Designing a nanobody against ribosomal protein bL21

The target is large ribosomal subunit protein bL21 from the Microgenomates group: MKYAIIRVKGQQFKVSENDEIEVNNVAQESLKNLEPEVLFYADGEQVKIGNPTLSEVKVDLKFIKNFSDKKITIRKFKAKVGYRRKRGYRPQKTLLRVEKISVS

The starting nanobody, numbered sequentially along its chain, is: EVQLVESGGGLVQPGGSLRLSCVGSGRFFDAILVGWYRQAPGQEPEFLARILEGVYIYYADSVKGRFTISRDLAKSTVYLQMDYLKPEDTAVYYCNAWTFEEGKRAWGQGTQVTVSS

Backbone model:
Amino acid sequence: MKYAIIRVKGQQFKVSENDEIEVNNVAQESLKNLEPEVLFYADGEQVKIGNPTLSEVKVDLKFIKNFSDKKITIRKFKAKVGYRRKRGYRPQKTLLRVEKISVS
Amino acid sequence: EVQLVESGGGLVQPGGSLRLSCVGSGRFFDAILVGWYRQAPGQEPEFLARILEGVYIYYADSVKGRFTISRDLAKSTVYLQMDYLKPEDTAVYYCNAWTFEEGKRAWGQGTQVTVSS
């Protein structure tokens, strides 16, 4: 089965066609210009390795939705009031689908 | 960061054998691809053999049947067994690894192999 390893917004993903990935903080105006860096490609025994990226491999991503991820809280266990009110952390995420992996 | 160290090179007569070792540190055993290359002076590096995903082995035609790549996960080591060596095999031999965490290849410093009478 063919797959690629891509970098999107500083995150790396091992992907095949029709996989969905969750990435951080994608502004709407950036979506049409969102182009992953392709670092590695494999298709059975065929392997292509970026130096550091592969220009001959294209990975097409489709925007699905933005969403807030499950809340992640770093807690200090304290009796004192106030520490938790300073912030709650909710990662803003974008769901993308891998539409096509093409080799030119 | 992955660091790789090759060893086992040396002087050998034509027809002889050598076994090269590549010992990795850090996240080496997480490597998606581990391979062997060689470079003679003034030449581009030549691919020899690789292991993909720890199981899929591929050899360059120039060494198929004479060279064997293998790994020992317990020792974080990849080997290149070289048989029926020829003067044309004289080069510096390098291992490399590509890991998900690094997103690029890491190279060793190389080990010299000289095949001469």
């Amino acid at each position: 089965m063919k797959y690629a390893i891509i970098r999107v917004k500083g995150q790396q993903f091992k992907v095949s066609e029709n996989d969905e990935i969750e990435v951080n903080n994608v502004a709407q105006e950036s979506l049409k210009n969102l182009e992953p860096e392709v670092l590695f490609y494999a298709d059975g025994e065929q392997v292509k390795i970026g130096n550091p990226t592969l220009s001959e491999v294209k990975v097409d991503l489709k925007f699905i939705k933005n969403f807030s991820d499950k809340k992640i809280t770093i807690r200090k266990f304290k009796a004192k009031v106030g520490y938790r009110r300073k912030r709650g952390y909710r990662p803003q995420k974008t769901l993308l689908r891998v539409e096509k992996i093409s080799v030119s | 960061e992955v660091q790789l160290v090759e060893s086992g090179g040396g002087l050998v007569q034509p027809g002889g054998s050598l076994r090269l070792s590549c010992v990795g540190s850090g996240r080496f055993f997480d490597a998606i691809l581990v391979g062997w290359y060689r470079q003679a002076p003034g030449q581009e590096p030549e691919f020899l053999a690789r292991i993909l995903e720890g199981v899929y082995i591929y050899y360059a035609d120039s060494v198929k049947g004479r060279f064997t790549i293998s790994r020992d996960l317990a020792k974080s080591t990849v080997y290149l067994q070289m048989d029926y060596l020829k003067p044309e095999d004289t080069a510096v031999y390098y291992c490399n690894a590509w890991t998900f965490e690094e997103g690029k290849r890491a190279w060793g410093q190389g080990t010299q192999v000289t095949v001469s009478s």

All structures and binding effects described here are computed predictions, not measurements.

The first step changes the binder's Leu33 to Ile and Arg105 to Lys, and is predicted to be severely damaging. Leu33 in CDR1 rests against target Phe40 and Ile49, and Arg105 in CDR3 also meets that isoleucine. Although both swaps are conservative, the variant has no reliable pose, so the starting design remains the current lead.

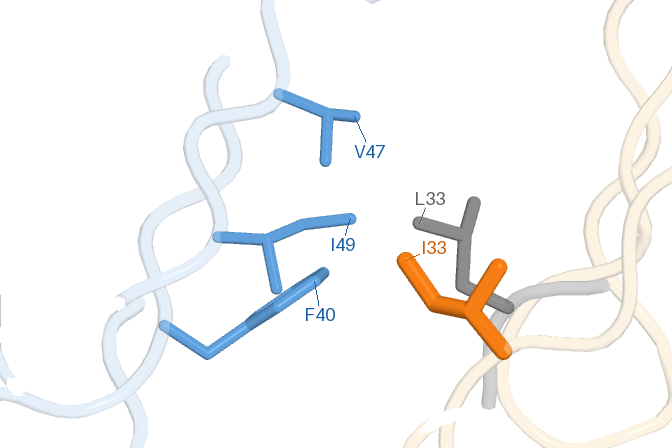
Leu33 to Ile, with the old side chain gray, the new one orange, and target Phe40, Val47 and Ile49 blue. Dashes in these pictures mark polar contacts in a single prediction; the discussion ignores those that don't recur across predictions.

Next come Ile32 to Arg, Tyr58 to Phe and Gly103 to Glu, a set also predicted to be severely damaging. No dependable complex emerges. Binder Ile32 lies against target Phe40, where a charge may be unwelcome, while binder Tyr58 and Gly103 only graze the target. The three effects cannot be separated.

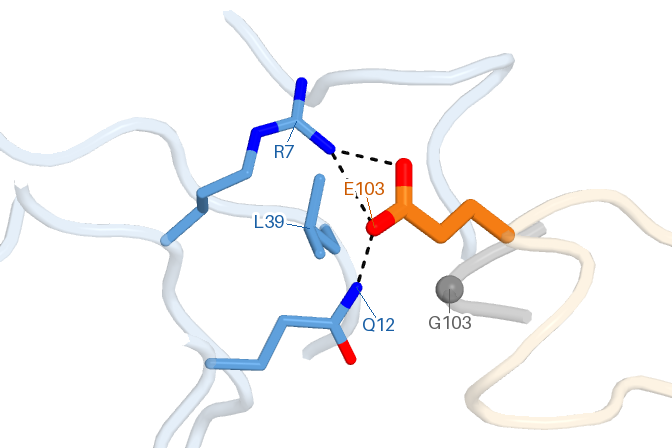
Gly103 to Glu, with target Arg7, Gln12 and Leu39.

Pairing Tyr58 to Phe with Trp98 to Phe is predicted to be advantageous. Without its hydroxyl, the binder's ring at 58 in CDR2 settles against target Glu45. In CDR3, Phe98 keeps the tryptophan's contacts with target Ile5, Leu39, Phe40 and Ile49, suggesting that one ring is enough for this hydrophobic patch. Binder Leu52 loses touch with target Val47, but both swaps enter the current lead.

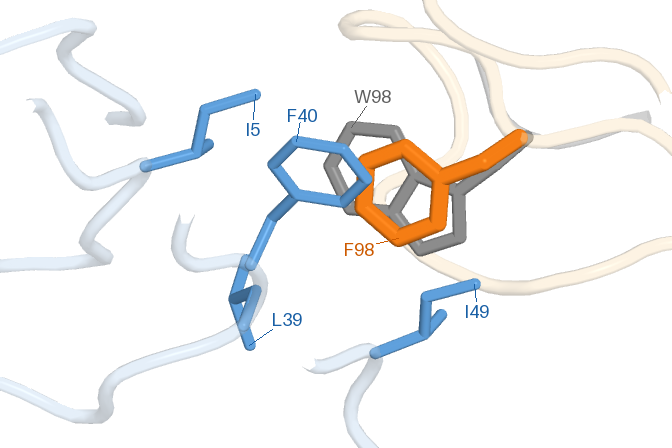
Trp98 to Phe, with target Ile5, Leu39, Phe40 and Ile49.

The step combining Ile32 to Phe and Glu53 to Trp is predicted to be highly damaging. In the current lead, Ile32 sits against target Ile5 and Phe40, while Glu53 hydrogen-bonds to target Tyr3 and forms a salt bridge with target Lys14. Removing the charge and adding two bulky rings may explain why the variant cannot be placed with confidence.

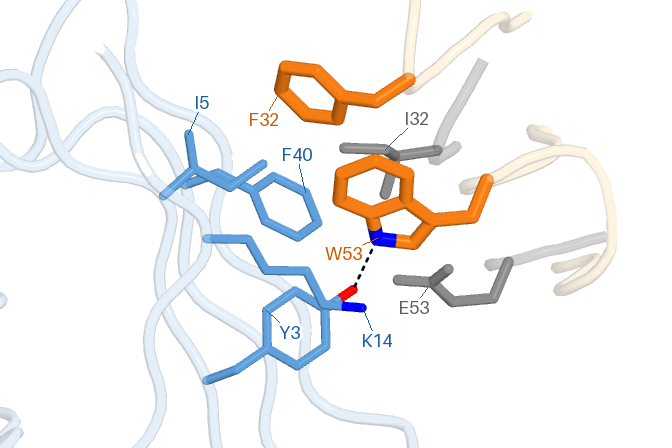
Glu53 to Trp and Ile32 to Phe, with target Tyr3, Ile5, Lys14 and Phe40.

Three shortening swaps, Ile32 to Val, Glu53 to Asp and Glu102 to Asp, are together predicted to be advantageous. Val32 still reaches target Ile5 and Phe40. Asp53 keeps the hydrogen bond to target Tyr3 and now also leans against it, though the salt bridge is absent in this model. Asp102 remains peripheral. Binder Leu52 gains contact with target Ala42 and Val47, perhaps because shorter side chains allow a closer fit. All three swaps are carried forward.

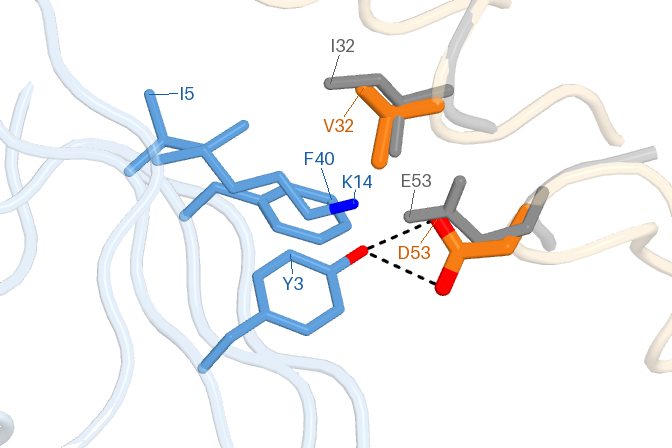
Ile32 to Val and Glu53 to Asp, with target Tyr3, Ile5, Lys14 and Phe40.

In CDR3, Phe100 to Ile with Gly103 to Ile is predicted to be strongly damaging. Phe100 contacts target Ile5, Gln12, Phe13 and Lys14, and makes a backbone hydrogen bond to that glutamine. Ile100 keeps only the Gln12 and Lys14 contacts, without the bond, and binder Phe98 loses target Leu39. Ile103 adds no firm contact. Branching close to the backbone may suit this loop poorly.

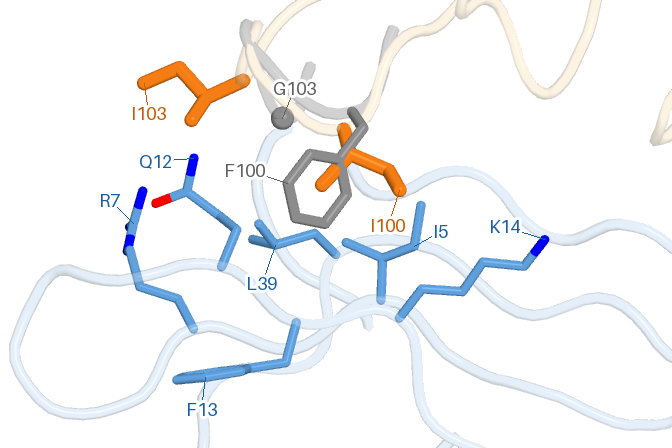
Phe100 to Ile and Gly103 to Ile, with target Ile5, Gln12, Phe13 and Leu39.

Changing Leu33 to Pro and Phe100 to Arg is predicted to be very damaging, and yields no trustworthy pose. Proline could distort CDR1 beside target Phe40, while arginine brings a positive charge near target Lys14 in place of a well-seated ring.

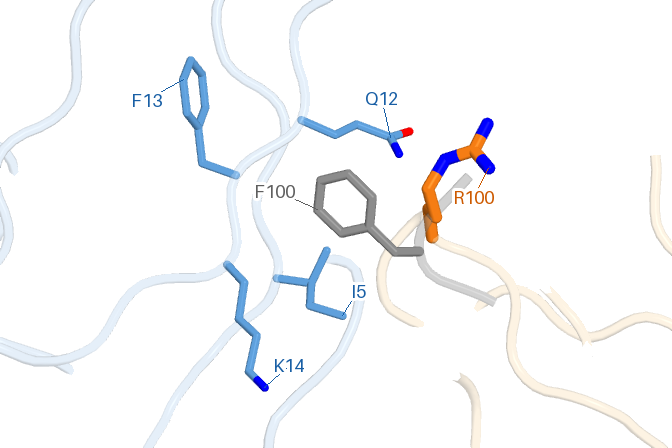
Phe100 to Arg laid onto the earlier design's pose, with target Ile5, Gln12, Phe13 and Lys14.

The next step takes Leu52 to Ala, Phe100 to Ala and Glu101 to Tyr, and is predicted to be severely damaging. Binder Leu52 covers target Phe40, Ala42 and Val47, so the two alanines strip hydrophobic surface from separate parts of the interface. That plausibly accounts for the uncertain pose, although replacing Glu101, which just brushes target Gln12, may contribute.

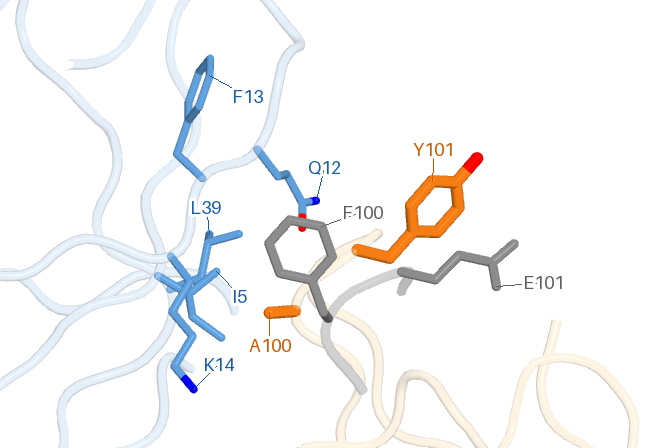
Phe100 to Ala and Glu101 to Tyr, with target Ile5, Gln12 and Phe13.

Glu101 to Asp with Gly103 to Tyr is likewise predicted to be highly damaging. Neither original residue makes more than glancing contact, so lost contacts do not explain the absence of a reliable complex. The CDR3 turn may need glycine's flexibility or small size.

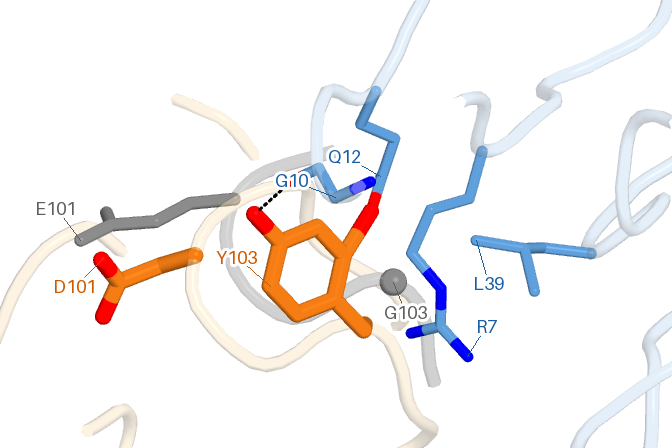
Gly103 to Tyr and Glu101 to Asp, with target Arg7, Gly10, Gln12 and Leu39.

For Tyr56 to Met, Phe98 to Gly and Arg105 to Pro, the combined effect is predicted to be strongly damaging. The pose becomes uncertain. Binder Tyr56 has no lasting contact to lose, but glycine removes the ring from the target's hydrophobic patch, and proline may bend the binder's backbone beside target Ile49.

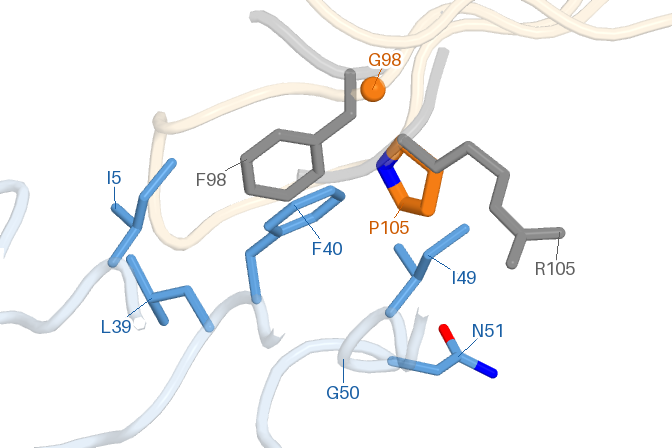
Phe98 to Gly and Arg105 to Pro laid onto the earlier design's pose, with target Ile5, Leu39, Phe40 and Ile49.

Swapping Arg50 to Tyr and Glu101 to Thr is predicted to be very damaging. Like the arginine, Tyr50 in CDR2 hydrogen-bonds to the backbone of target Glu45 and contacts target Val47, and Thr101 stays marginal. Binder Leu52 loses target Ala42, but the contacts hardly explain so large a setback.

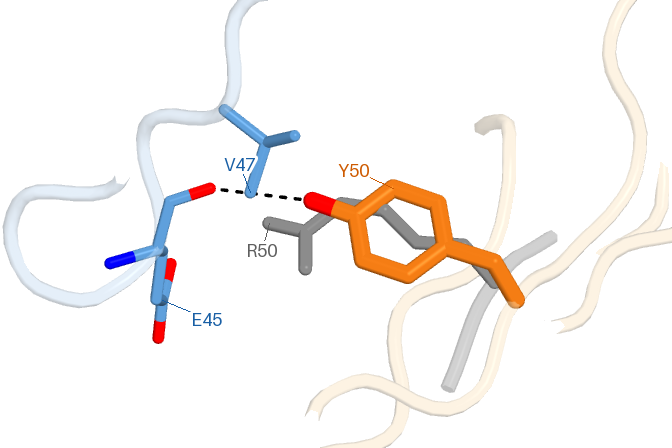
Arg50 to Tyr, with target Glu45 and Val47.

Leu33 to Ser together with Arg105 to Leu is predicted to be advantageous. Ser33 keeps target Phe40 but gives up target Ile49, which Leu105 contacts with a fully nonpolar side chain, plausibly a better partner than arginine. Binder Phe58 gains target Gly44, while Arg50 loses its hydrogen bond and Phe100 its contact with target Lys14. Neither swap can be credited alone, and both join the current lead.

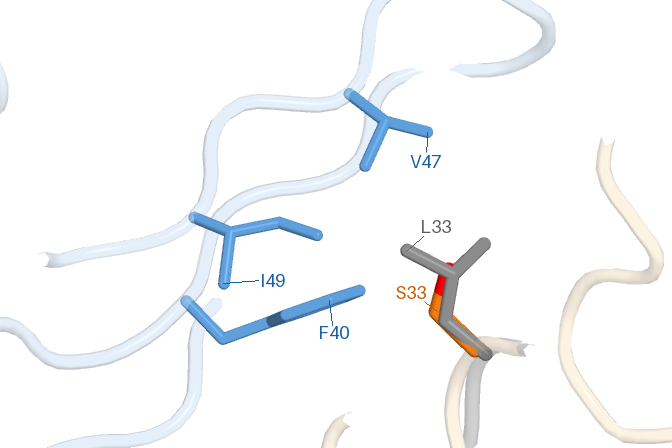
Leu33 to Ser, with target Phe40, Val47 and Ile49.

The trio Leu52 to Met, Phe98 to Tyr and Phe100 to Leu is predicted to be damaging. Met52 misses target Ala42, and Tyr98 misses target Leu39, perhaps because its hydroxyl suits the nonpolar patch poorly. Leu100 preserves the phenylalanine's contacts and backbone hydrogen bond, so these do not require a ring. Binder Glu101 gains a backbone bond to target Gln12, which is not enough to compensate.

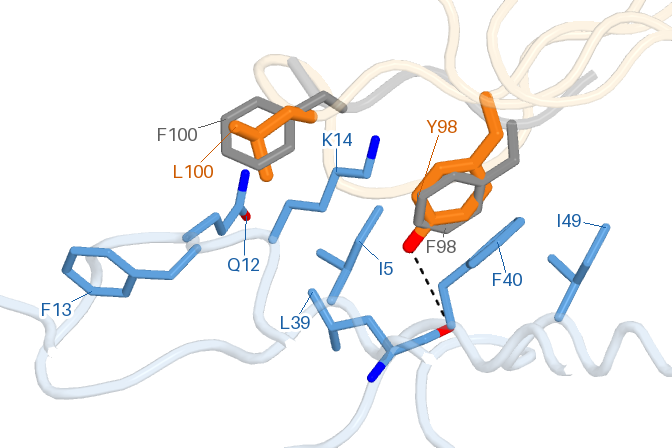
Phe100 to Leu and Phe98 to Tyr, with target Ile5, Gln12, Phe13, Leu39 and Phe40.

With Ser33 to Asp and Asp102 to Thr, the step is predicted to be severely damaging, and no credible pose remains. Asp33 would put a charge against target Phe40, a likely penalty. Thr102 also removes a negative charge from the fringe near target Arg7.

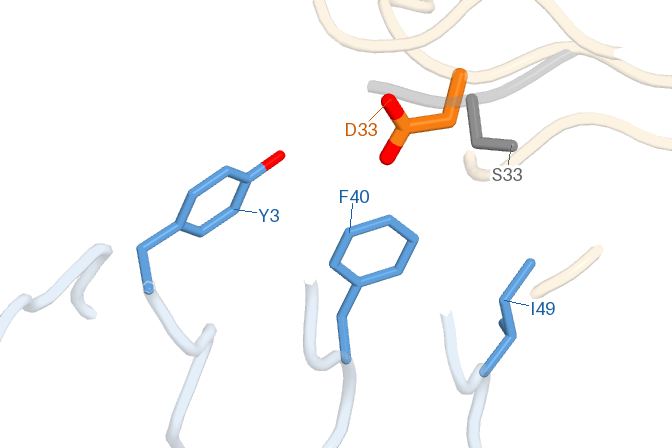
Ser33 to Asp laid onto the earlier design's pose, with target Tyr3, Phe40 and Ile49.

Val32 to Phe plus Asp53 to His is predicted to be highly damaging. In the current lead, Val32 nestles among target Tyr3, Ile5 and Phe40, and Asp53 both hydrogen-bonds to that tyrosine and forms a salt bridge with target Lys14. As with the earlier rings at these positions, the complex becomes unreliable, possibly through crowding and loss of the acid.

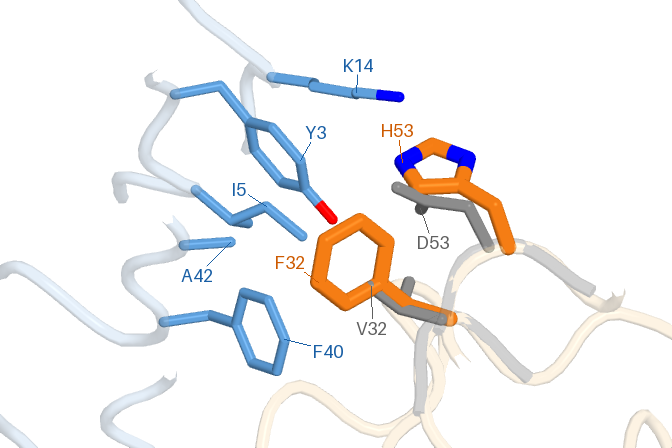
Asp53 to His and Val32 to Phe laid onto the earlier design's pose, with target Tyr3, Ile5, Lys14 and Phe40.

Another step changes Phe58 to Lys and Phe98 to Trp, and is predicted to be damaging. Phe58 lies along target Gly44 and Glu45, whereas Lys58 only skims the glutamate despite its opposite charge. The restored Trp98 contacts the same target residues as Phe98, so the clearest loss is the flat ring at 58.

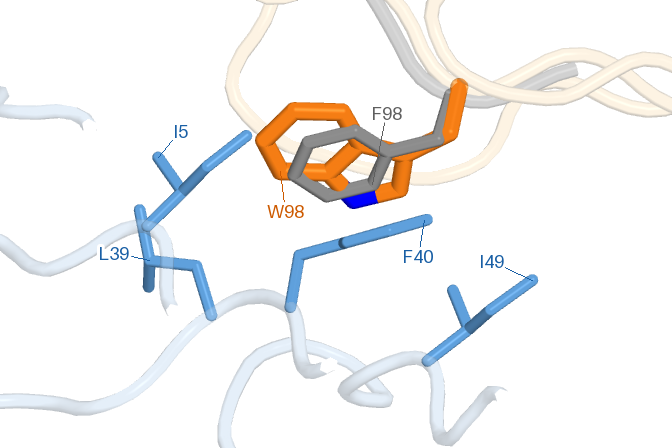
Phe98 to Trp, with target Ile5, Leu39, Phe40 and Ile49.

Combining Ser33 to Leu with Leu52 to Ile is predicted to be strongly damaging, leaving no convincing pose. Earlier leads accommodate Leu33, which casts suspicion on how the differently branched Ile52 fits target Phe40, Ala42 and Val47. However, Leu33 might also sit poorly alongside the binder's newer Leu105.

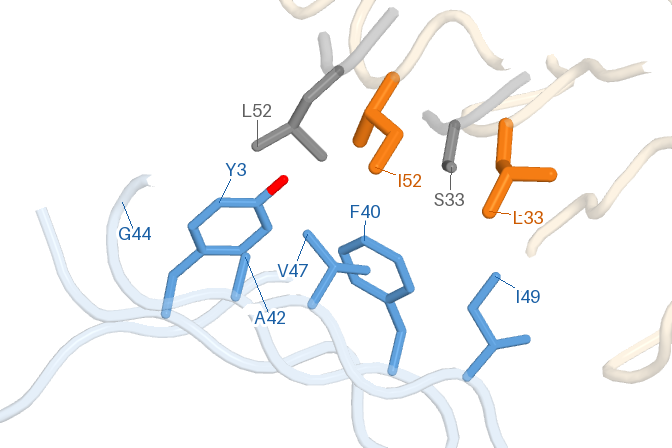
Leu52 to Ile and Ser33 to Leu, with target Phe40, Ala42, Val47 and Ile49.

In CDR2, Asp53 to Ser, Phe58 to Gly and Tyr59 to Met are together predicted to be damaging. Ser53 loses the hydrogen bond to target Tyr3 and the salt bridge to target Lys14. Gly58 and Met59 make no lasting contact, and binder Leu52 slips from target Phe40 and Ala42, suggesting that the loop has lost its anchors.

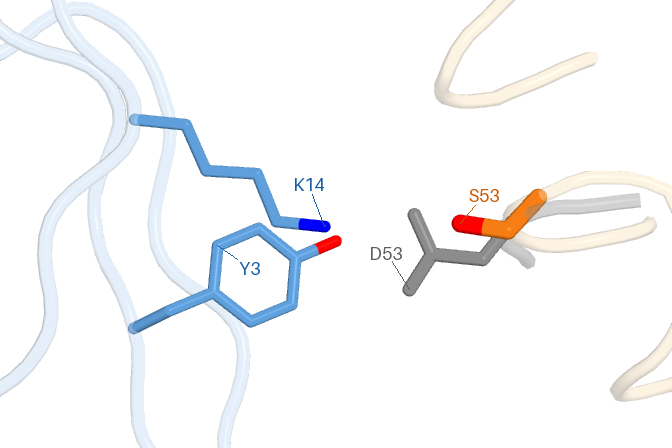
Asp53 to Ser, with target Tyr3 and Lys14.

The best design is therefore the current lead, which carries Val32, Ser33, Asp53, Phe58, Phe98, Asp102 and Leu105. Its interface is confidently modelled, and it is predicted to bind far better than the starting nanobody.

Its sequence is: EVQLVESGGGLVQPGGSLRLSCVGSGRFFDAVSVGWYRQAPGQEPEFLARILDGVYIFYADSVKGRFTISRDLAKSTVYLQMDYLKPEDTAVYYCNAFTFEDGKLAWGQGTQVTVSS

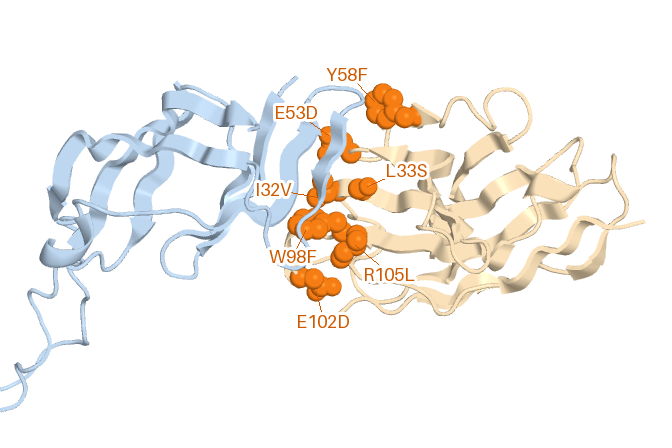
The final complex, with the target pale blue, the binder pale orange, and side chains that differ from the start as orange spheres.

Against this target, the predictions favor close hydrophobic cover of the strand residues Ile5, Leu39, Phe40, Val47 and Ile49. The binder supplies it with phenylalanine at 98, leucine at 52 and 105, and a compact valine at 32, helped by a small, uncharged serine at 33. Around this core, they favor binder Phe100 against target Gln12 and Phe13, a short acid at 53 for target Tyr3 and Lys14, a ring at 58 along target Gly44 and Glu45, and arginine at 50 beside target Val47.

The predictions disfavor designs with bulky rings at binder positions 32 and 53, charges against target Phe40, prolines at 33 or 105, truncated side chains at 52, 98 or 100, or any of the tested replacements for Gly103. Because every step combines swaps, these preferences remain inferences about individual positions.